The target is a bacterial DUF1579 domain-containing protein.

Target sequence: MTHTFLLEEGTWSARGFLVDNDGVRNPVEGQVTTTHAEDQWMHEGYMRVLAFPPVELSSIYEIVPFHEGSDITQWKSVNPVLGELSGTFTLVDDSILSVYHSPDGTYVGTEYLRKVSPDVYQNRGVLTSSANRVSSWCVELIRTKSGS

Starting nanobody (VHH), numbered sequentially along the chain: QVQLQESGGGTVQPGGSLKLSCSAAPESISRIYIMGWFRQAPGQEREFVAGIRWSGGSTYYADSVKGRFTISRDNAMNAVYLQMNSVKAEDTAVYYCAAFTPVVSLTGNVLIPYWGQGTQVTVSS

Here is the predicted structure of the unmutated complex.
Amino acid sequence: MTHTFLLEEGTWSARGFLVDNDGVRNPVEGQVTTTHAEDQWMHEGYMRVLAFPPVELSSIYEIVPFHEGSDITQWKSVNPVLGELSGTFTLVDDSILSVYHSPDGTYVGTEYLRKVSPDVYQNRGVLTSSANRVSSWCVELIRTKSGS
Amino acid sequence: QVQLQESGGGTVQPGGSLKLSCSAAPESISRIYIMGWFRQAPGQEREFVAGIRWSGGSTYYADSVKGRFTISRDNAMNAVYLQMNSVKAEDTAVYYCAAFTPVVSLTGNVLIPYWGQGTQVTVSS
Repeated sequence: MTHTFLLEEGTWSARGFLVDNDGVRNPVEGQVTTTHAEDQWMHEGYMRVLAFPPVELSSIYEIVPFHEGSDITQWKSVNPVLGELSGTFTLVDDSILSVYHSPDGTYVGTEYLRKVSPDVYQNRGVLTSSANRVSSWCVELIRTKSGS
Repeated sequence: QVQLQESGGGTVQPGGSLKLSCSAAPESISRIYIMGWFRQAPGQEREFVAGIRWSGGSTYYADSVKGRFTISRDNAMNAVYLQMNSVKAEDTAVYYCAAFTPVVSLTGNVLIPYWGQGTQVTVSS
């Protein structure tokens, strides 16, 4: 399965909801951009929780480019709350799977991005701490711009 | 749901001190990952003041309050405190206790916020 999210440069809008440990849904919107340099892919943007007042956080992911013929790669992202996160992206047919952890392994997360079309992905994931759910999310990504 | 209650606001003279408290309901404690204080002056955006990680106790401060304010927690009282020293007129605001639940996603990293009701701090001569 050919992928567009992450594997092509582009900008995507995000909309959906985040779920806290009590199952409460929190509406969210955001925007992310993927750019490709020869030795490093960057994935960066912001997400805004539509609380009152809104809360927004920026993020930057540094991704090792997929080697030709490879279906797995590594990424890092500095999180102000959880520290330097390390993870992998694995391509599995119509989906991009991610597993990641905090530096001491206390926080572990997993998520998938399922290709619906070249311009639409569905994102589902969960973050855990010591085997207990911290949060989960349900987000739709819609491509708004090809390339940077 | 995380439920937060602030107390300790009031009027203080410039150069004085004041201590704010925020308590969380006992059943909320296991769901708290970060707590902090924000403030909002009339006509301005709510701004970060200080934060503390629940695990490990790391603290963070806005530049405007470094060296003057101290955030701390008390596990026995299920509370977080903001010690305000050497207060200035610019510190006049409604102070909000906040707690946050992290989300880490390719769609973006974000914090799910839970806000207290706010407590007024007024710095006046």

All structures and binding effects described here come from computation, and none has been tested experimentally.

The first step introduces R31L/T107L/I112L into the starting design, and predicted affinity decreases. In CDR1, R31L trades a salt bridge with target D22 for nonpolar contact with target Y107. In CDR3, L107 keeps the threonine's contacts with target N123, V139 and L141 and adds V32 and M47, but its neighbor L106 loses contact with target E111. L112 touches the same residues as the isoleucine. The lost charge pair or crowding at 107 could be responsible.

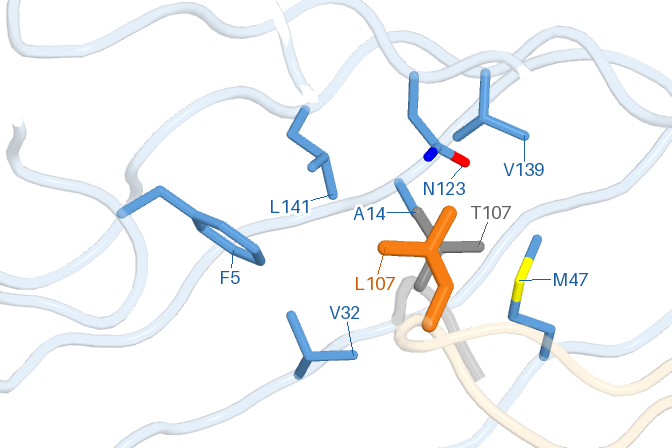
T107L is shown with target V32, M47, N123, V139 and L141; the old side chain is gray, the new one orange and the target's residues blue. Each close-up shows one of several predicted models, with close polar atoms joined by dashes; the discussion ignores those that don't recur across predictions.

Applied to the starting design, R31S/T107A/N109D improves predicted binding. S31 also gives up the salt bridge, so that pair appears dispensable. The smaller A107 still rests against target V139 and L141. In the same loop, D109 keeps the hydrogen bond to target Y61 and adds one to N79, both suitable donors for a carboxylate. A closer fit of CDR3 may explain the gain, though no mutation is isolated. This becomes the best design so far.

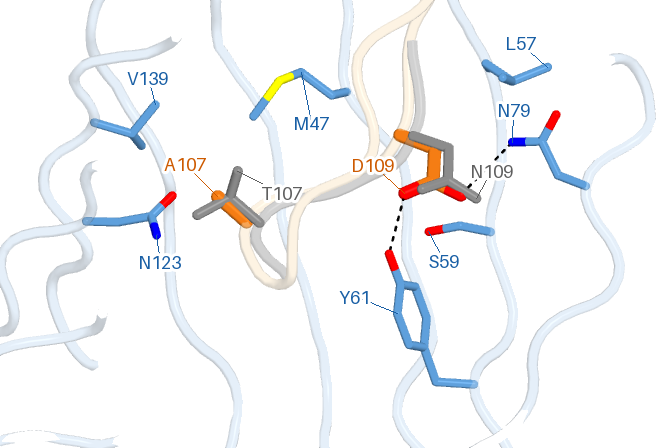
T107A and N109D are shown with target M47, S59, Y61, N79 and V139.

With S31A/S55G/A107F, the nanobody is expected to be a much weaker binder. A31 contacts target Y107, while CDR2 position 55 has no persistent contact as either residue. F107 reaches target A14 and M47 but leaves L141, and binder S105 loses its hydrogen bonds to target E111 and N123. The ring may disturb this nearby polar network.

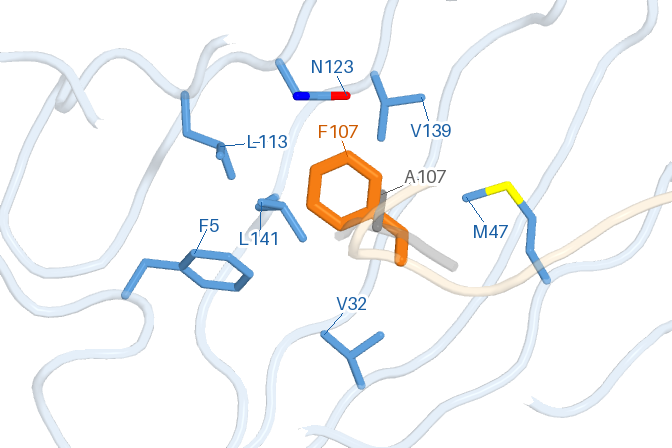
A107F is shown with target V32, M47, N123, V139 and L141.

V104L/A107F/D109N leaves predicted affinity essentially unchanged, and the design from the second step is kept. L104 in CDR3 retains the backbone hydrogen bond to target Y100 and extends to L82 and L127. This time F107 also reaches target V28 and W137 and pairs its backbone with Y46, while N109 turns from Y61 and N79 to the backbone of L57 and S58. Binder S105 again loses target E111, but the new contacts may compensate, so the cost of phenylalanine seems to depend on context.

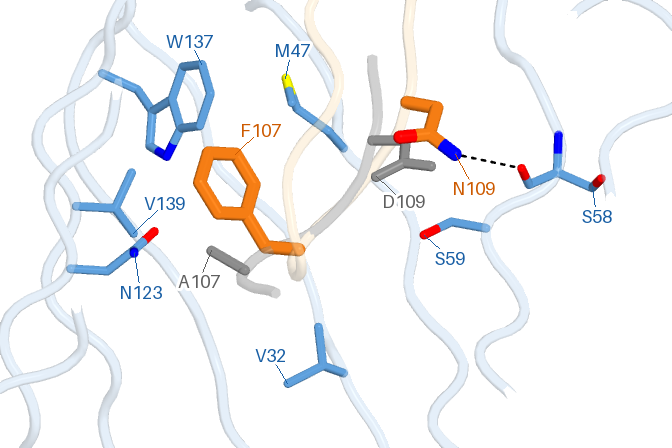
A107F and D109N are shown with target M47, S58, S59, W137 and V139.

The predicted effect of R53M/L106Y is roughly neutral. R53 in CDR2 hydrogen-bonds to the backbone of target V81, which methionine's side chain cannot do. Y106 preserves the leucine's backbone bonds to target H43 and E111 and stays in a largely aromatic pocket, exchanging F5 and L113 for W75 and closer contact with E111. The pocket can evidently hold a ring here, but the mutations are not adopted.

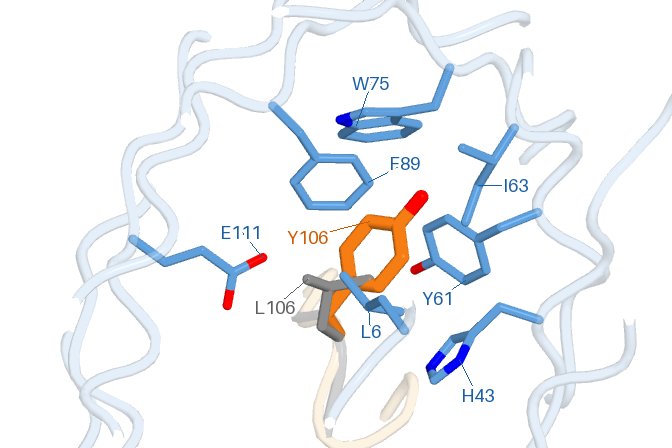
L106Y is shown with target L6, H43, Y61, W75, F89 and E111.

Predicted binding is sharply reduced by L106V/A107L/V110Y, and the complex can no longer be modeled reliably. The original CDR3 residues contact the pocket around target F89, the V139/L141 patch and the M47–V49 strand, respectively. Branching next to the backbone at 106 and added bulk at 107 and 110 might prevent the loop from seating, but there are no dependable contacts to confirm this.

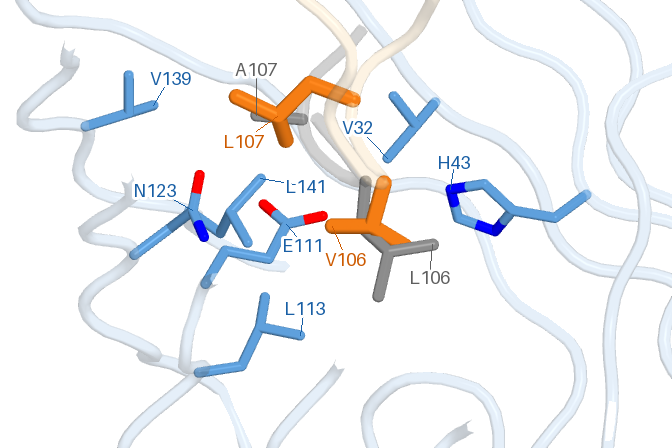
L106V and A107L are shown with target H43, E111, L113, V139 and L141.

S105W/Y114N is expected to reduce affinity greatly. The hydroxyl of binder S105 hydrogen-bonds to target E111, N123 and W137. Tryptophan replaces these bonds with packing against M47, W137 and V139, and the binding pose moves. At the end of CDR3, N114 loses the tyrosine's hydrogen bond to target D20 and only grazes N21. The site at 105 probably needs a small polar group, although either mutation could contribute.

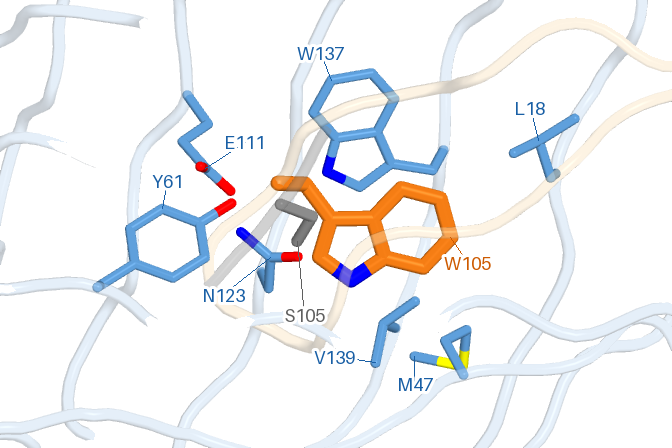
S105W is shown with target M47, E111, N123, W137 and V139.

For L106Y/D109V, the predicted effect is strongly negative, with no trustworthy placement of the nanobody. Valine cannot accept the hydrogen bonds that D109 receives from target Y61 and N79. Since Y106 was accommodated alongside R53M, suspicion falls on V109 or on the combination.

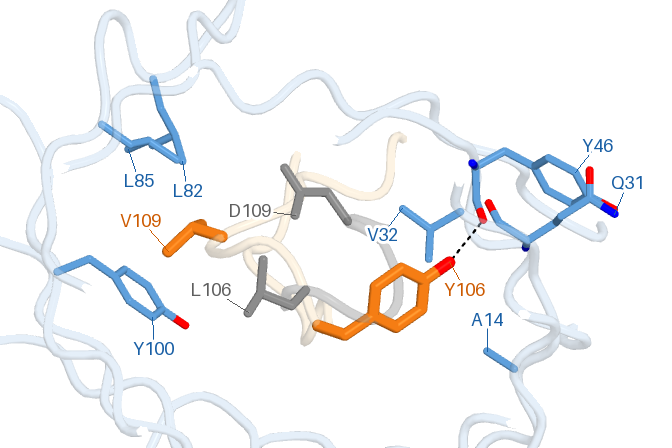
L106Y and D109V are shown with target V32, Y46, L82, L85 and Y100.

Predicted affinity also decreases steeply with P102V/S105L/L106Y, and the binding mode becomes uncertain. P102 lies against target L82, L127 and V134, and its ring restricts the CDR3 backbone in a way valine does not. Leucine at 105, like tryptophan, lacks the hydroxyl that engages target E111 and N123. Both changes plausibly undermine the loop's fit.

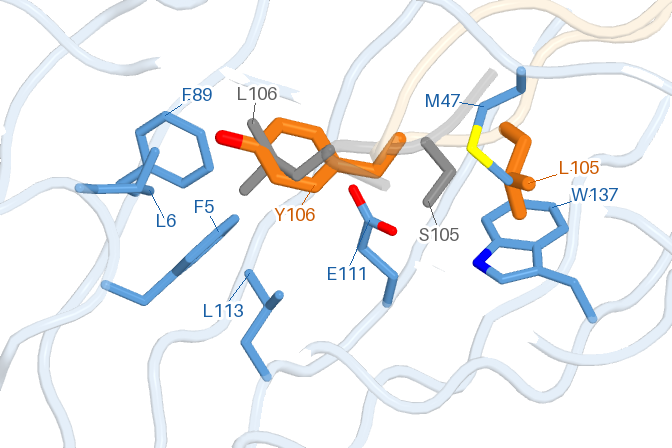
L106Y and S105L are shown with target F5, F89, E111, L113 and W137.

The A107L/Y114F variant is expected to be a far weaker binder, and its position on the target is unresolved. Y114F removes the hydroxyl available to bond with target D20, while A107L enlarges the side chain facing target V139 and L141. Every design with L107 has fared worse than its parent, which suggests a poor fit, though other mutations always accompany it.

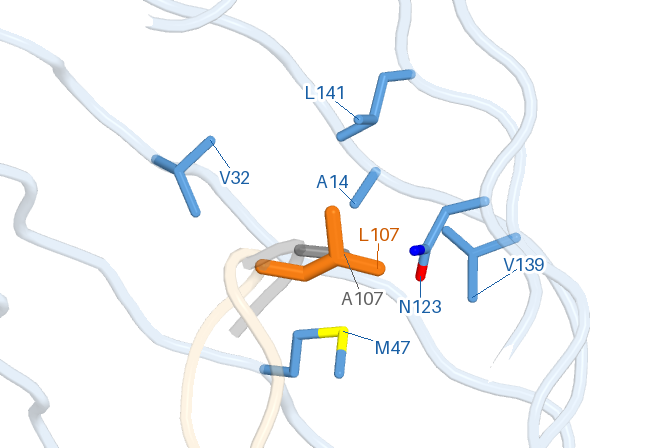
A107L is shown with target V32, M47, N123, V139 and L141.

L106V/G108D/P113L causes a large decrease in predicted affinity. V106 keeps only the backbone bond to target H43 and contact with L113, losing the bond to E111 and the aromatic contacts. D108 puts a charge near target M47 and Y61 without gaining a hydrogen bond, and removes glycine's backbone freedom. Leucine at binder position 113 loses the proline's contacts with target V49 and V55. The pose shifts, bringing framework E45 near the like-charged target E56, which may add repulsion.

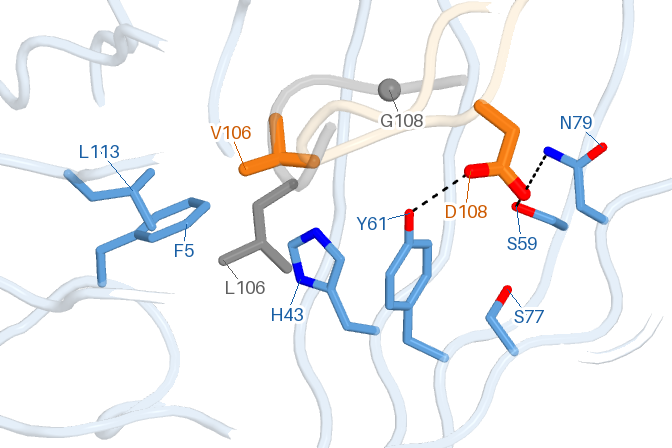
L106V and G108D are shown with target F5, H43, S59, Y61 and L113.

Y33F/L106A is expected to enhance affinity. F33 in CDR1 keeps contact with target V81 and adds P80, a nonpolar loop surface suited to a ring. A106 gives up much of the leucine's packing, yet retains target F89 and L113, preserves the backbone bonds to H43 and E111, and adds one to Y61. Backbone placement may therefore matter more than filling the pocket, though F33 may share the credit. Both mutations enter the best design so far.

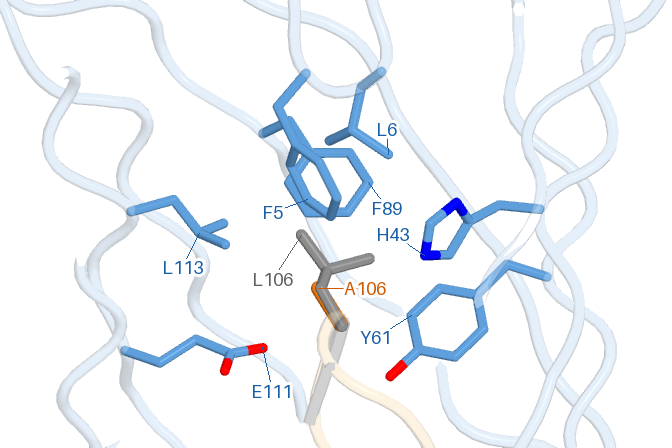
L106A is shown with target H43, Y61, F89, E111 and L113.

On this background, A107D/G108S greatly reduces predicted binding, and no reliable complex emerges. Aspartate would put a charge where alanine meets target M47, V139 and L141, a hydrophobic patch poorly suited to it. Serine adds a side chain where glycine passes close to target V32, Y46, M47 and S59. Either could disrupt the loop.

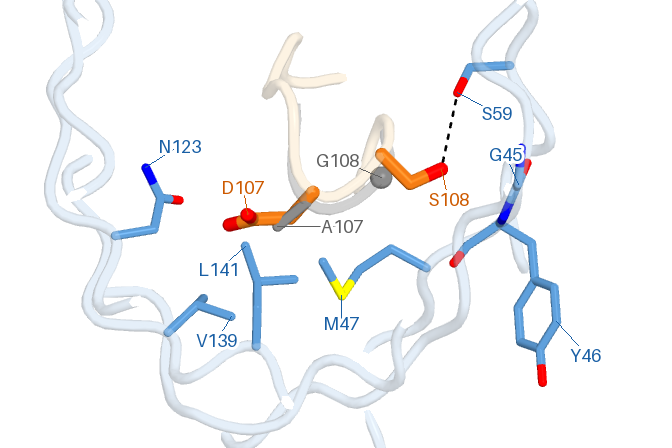
A107D and G108S are shown with target Y46, M47, S59, V139 and L141.

The predicted effect of P113Y/Y114L is markedly negative. In the best design so far, binder P113 contacts target N26 and F52, and Y114 hydrogen-bonds to the backbone of target V134. Y113 moves to target V55, while L114 touches D20 and cannot make the side-chain bond. Binder A106 also loses its bond to target Y61. The proline and tyrosine may help hold the base of CDR3 in place.

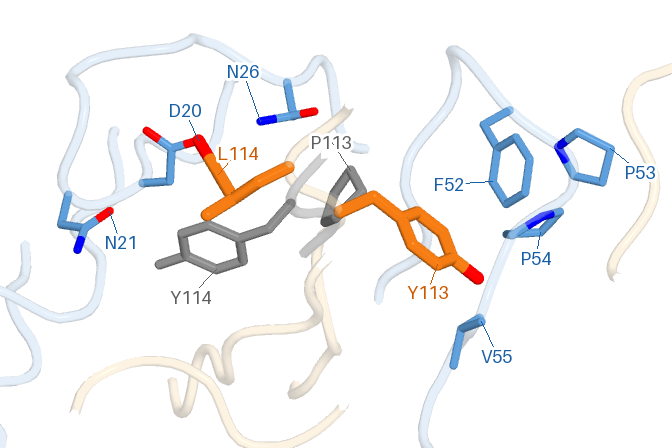
P113Y and Y114L are shown with target D20, N26, F52 and V55.

Predicted affinity increases with F33Y/V104A/I112L. The restored Y33 spans target L57, P80 and V81. A104 lets go of target L85 but keeps its packing and backbone bond with Y100, and L112 moves from target L18 to D20 and N26. Nearby, binder V103 gains target L127 and S135, and D109 regains its bond to Y61, although A106 loses its own. The loop may settle better with less bulk at 104, but the contacts single out no cause. These mutations are carried forward.

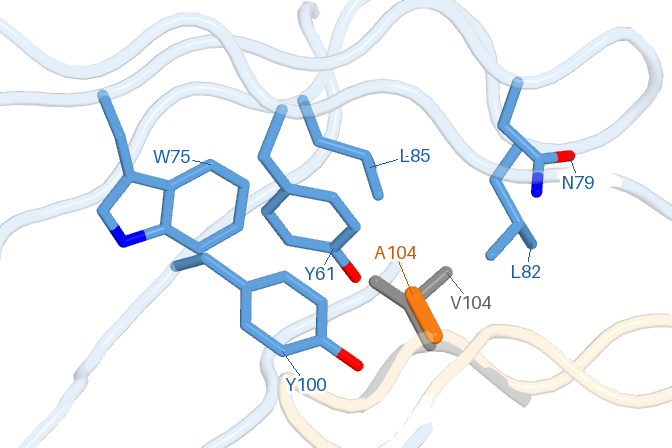
V104A is shown with target Y61, N79, L82, L85 and Y100.

Adding F100W/D109S/L111F in CDR3 gives what is expected to be a much weaker binder. W100 reaches target V81, where the phenylalanine had no lasting contact, and F111 also meets V81, along with V55 and L57. Binder Y33 meanwhile loses L57, P80 and V81, suggesting that the new rings displace it. The shorter S109 hydrogen-bonds to target S59 instead of Y61.

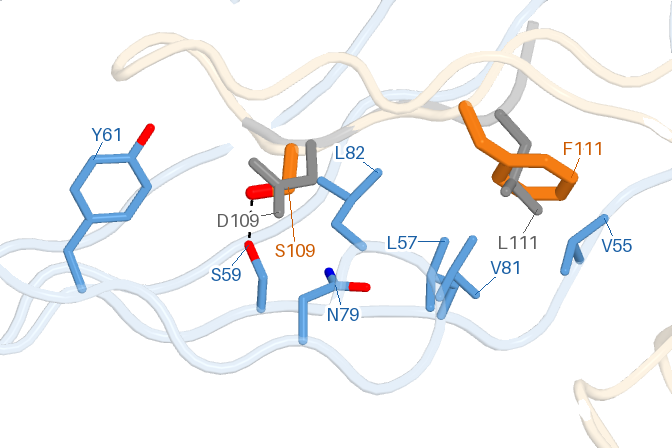
D109S and L111F are shown with target V55, L57, S59, Y61 and V81.

The best design overall comes from the F33Y/V104A/I112L step and differs from the start by R31S/V104A/L106A/T107A/N109D/I112L. Its interface is modeled with confidence, and its predicted binding is greatly improved over the starting design.

Final sequence: QVQLQESGGGTVQPGGSLKLSCSAAPESISSIYIMGWFRQAPGQEREFVAGIRWSGGSTYYADSVKGRFTISRDNAMNAVYLQMNSVKAEDTAVYYCAAFTPVASAAGDVLLPYWGQGTQVTVSS

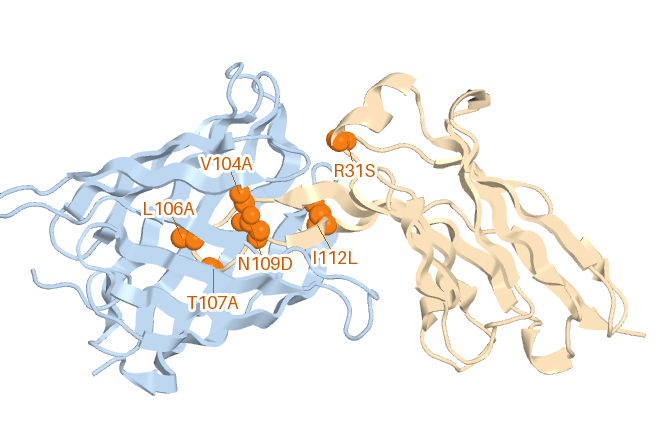
The final complex is shown with the target in pale blue, the binder in pale orange and side chains that differ from the start as orange spheres.

The predictions favor a CDR3 that lies against the target's strands with small side chains and well-placed hydrogen bonds. Binder S105 supplies a hydroxyl to target E111, N123 and W137. Alanines at 104 and 106 bond through their backbones to target Y100 and to H43 and E111, respectively, and A107 meets the hydrophobic M47/V139/L141 patch. Glycine is preferred at 108, and at 109 an acceptor that reaches target Y61, such as aspartate.

Around this core, the models favor nonpolar packing by binder P102, V103 and V110–P113, with Y33 against target L57, P80 and V81 and framework F38 against target F52. They also support keeping Y114, while the R31 salt bridge appears unnecessary. Larger residues at 104, 106 and 107 are sometimes tolerated but bring no predicted gain. The changes to avoid, each seen only in combination with others, are bulky hydrophobic residues at 105, valine at 106, leucine or aspartate at 107, a side chain at 108, valine or serine at 109, replacement of P102 or P113, and added aromatic bulk near Y33.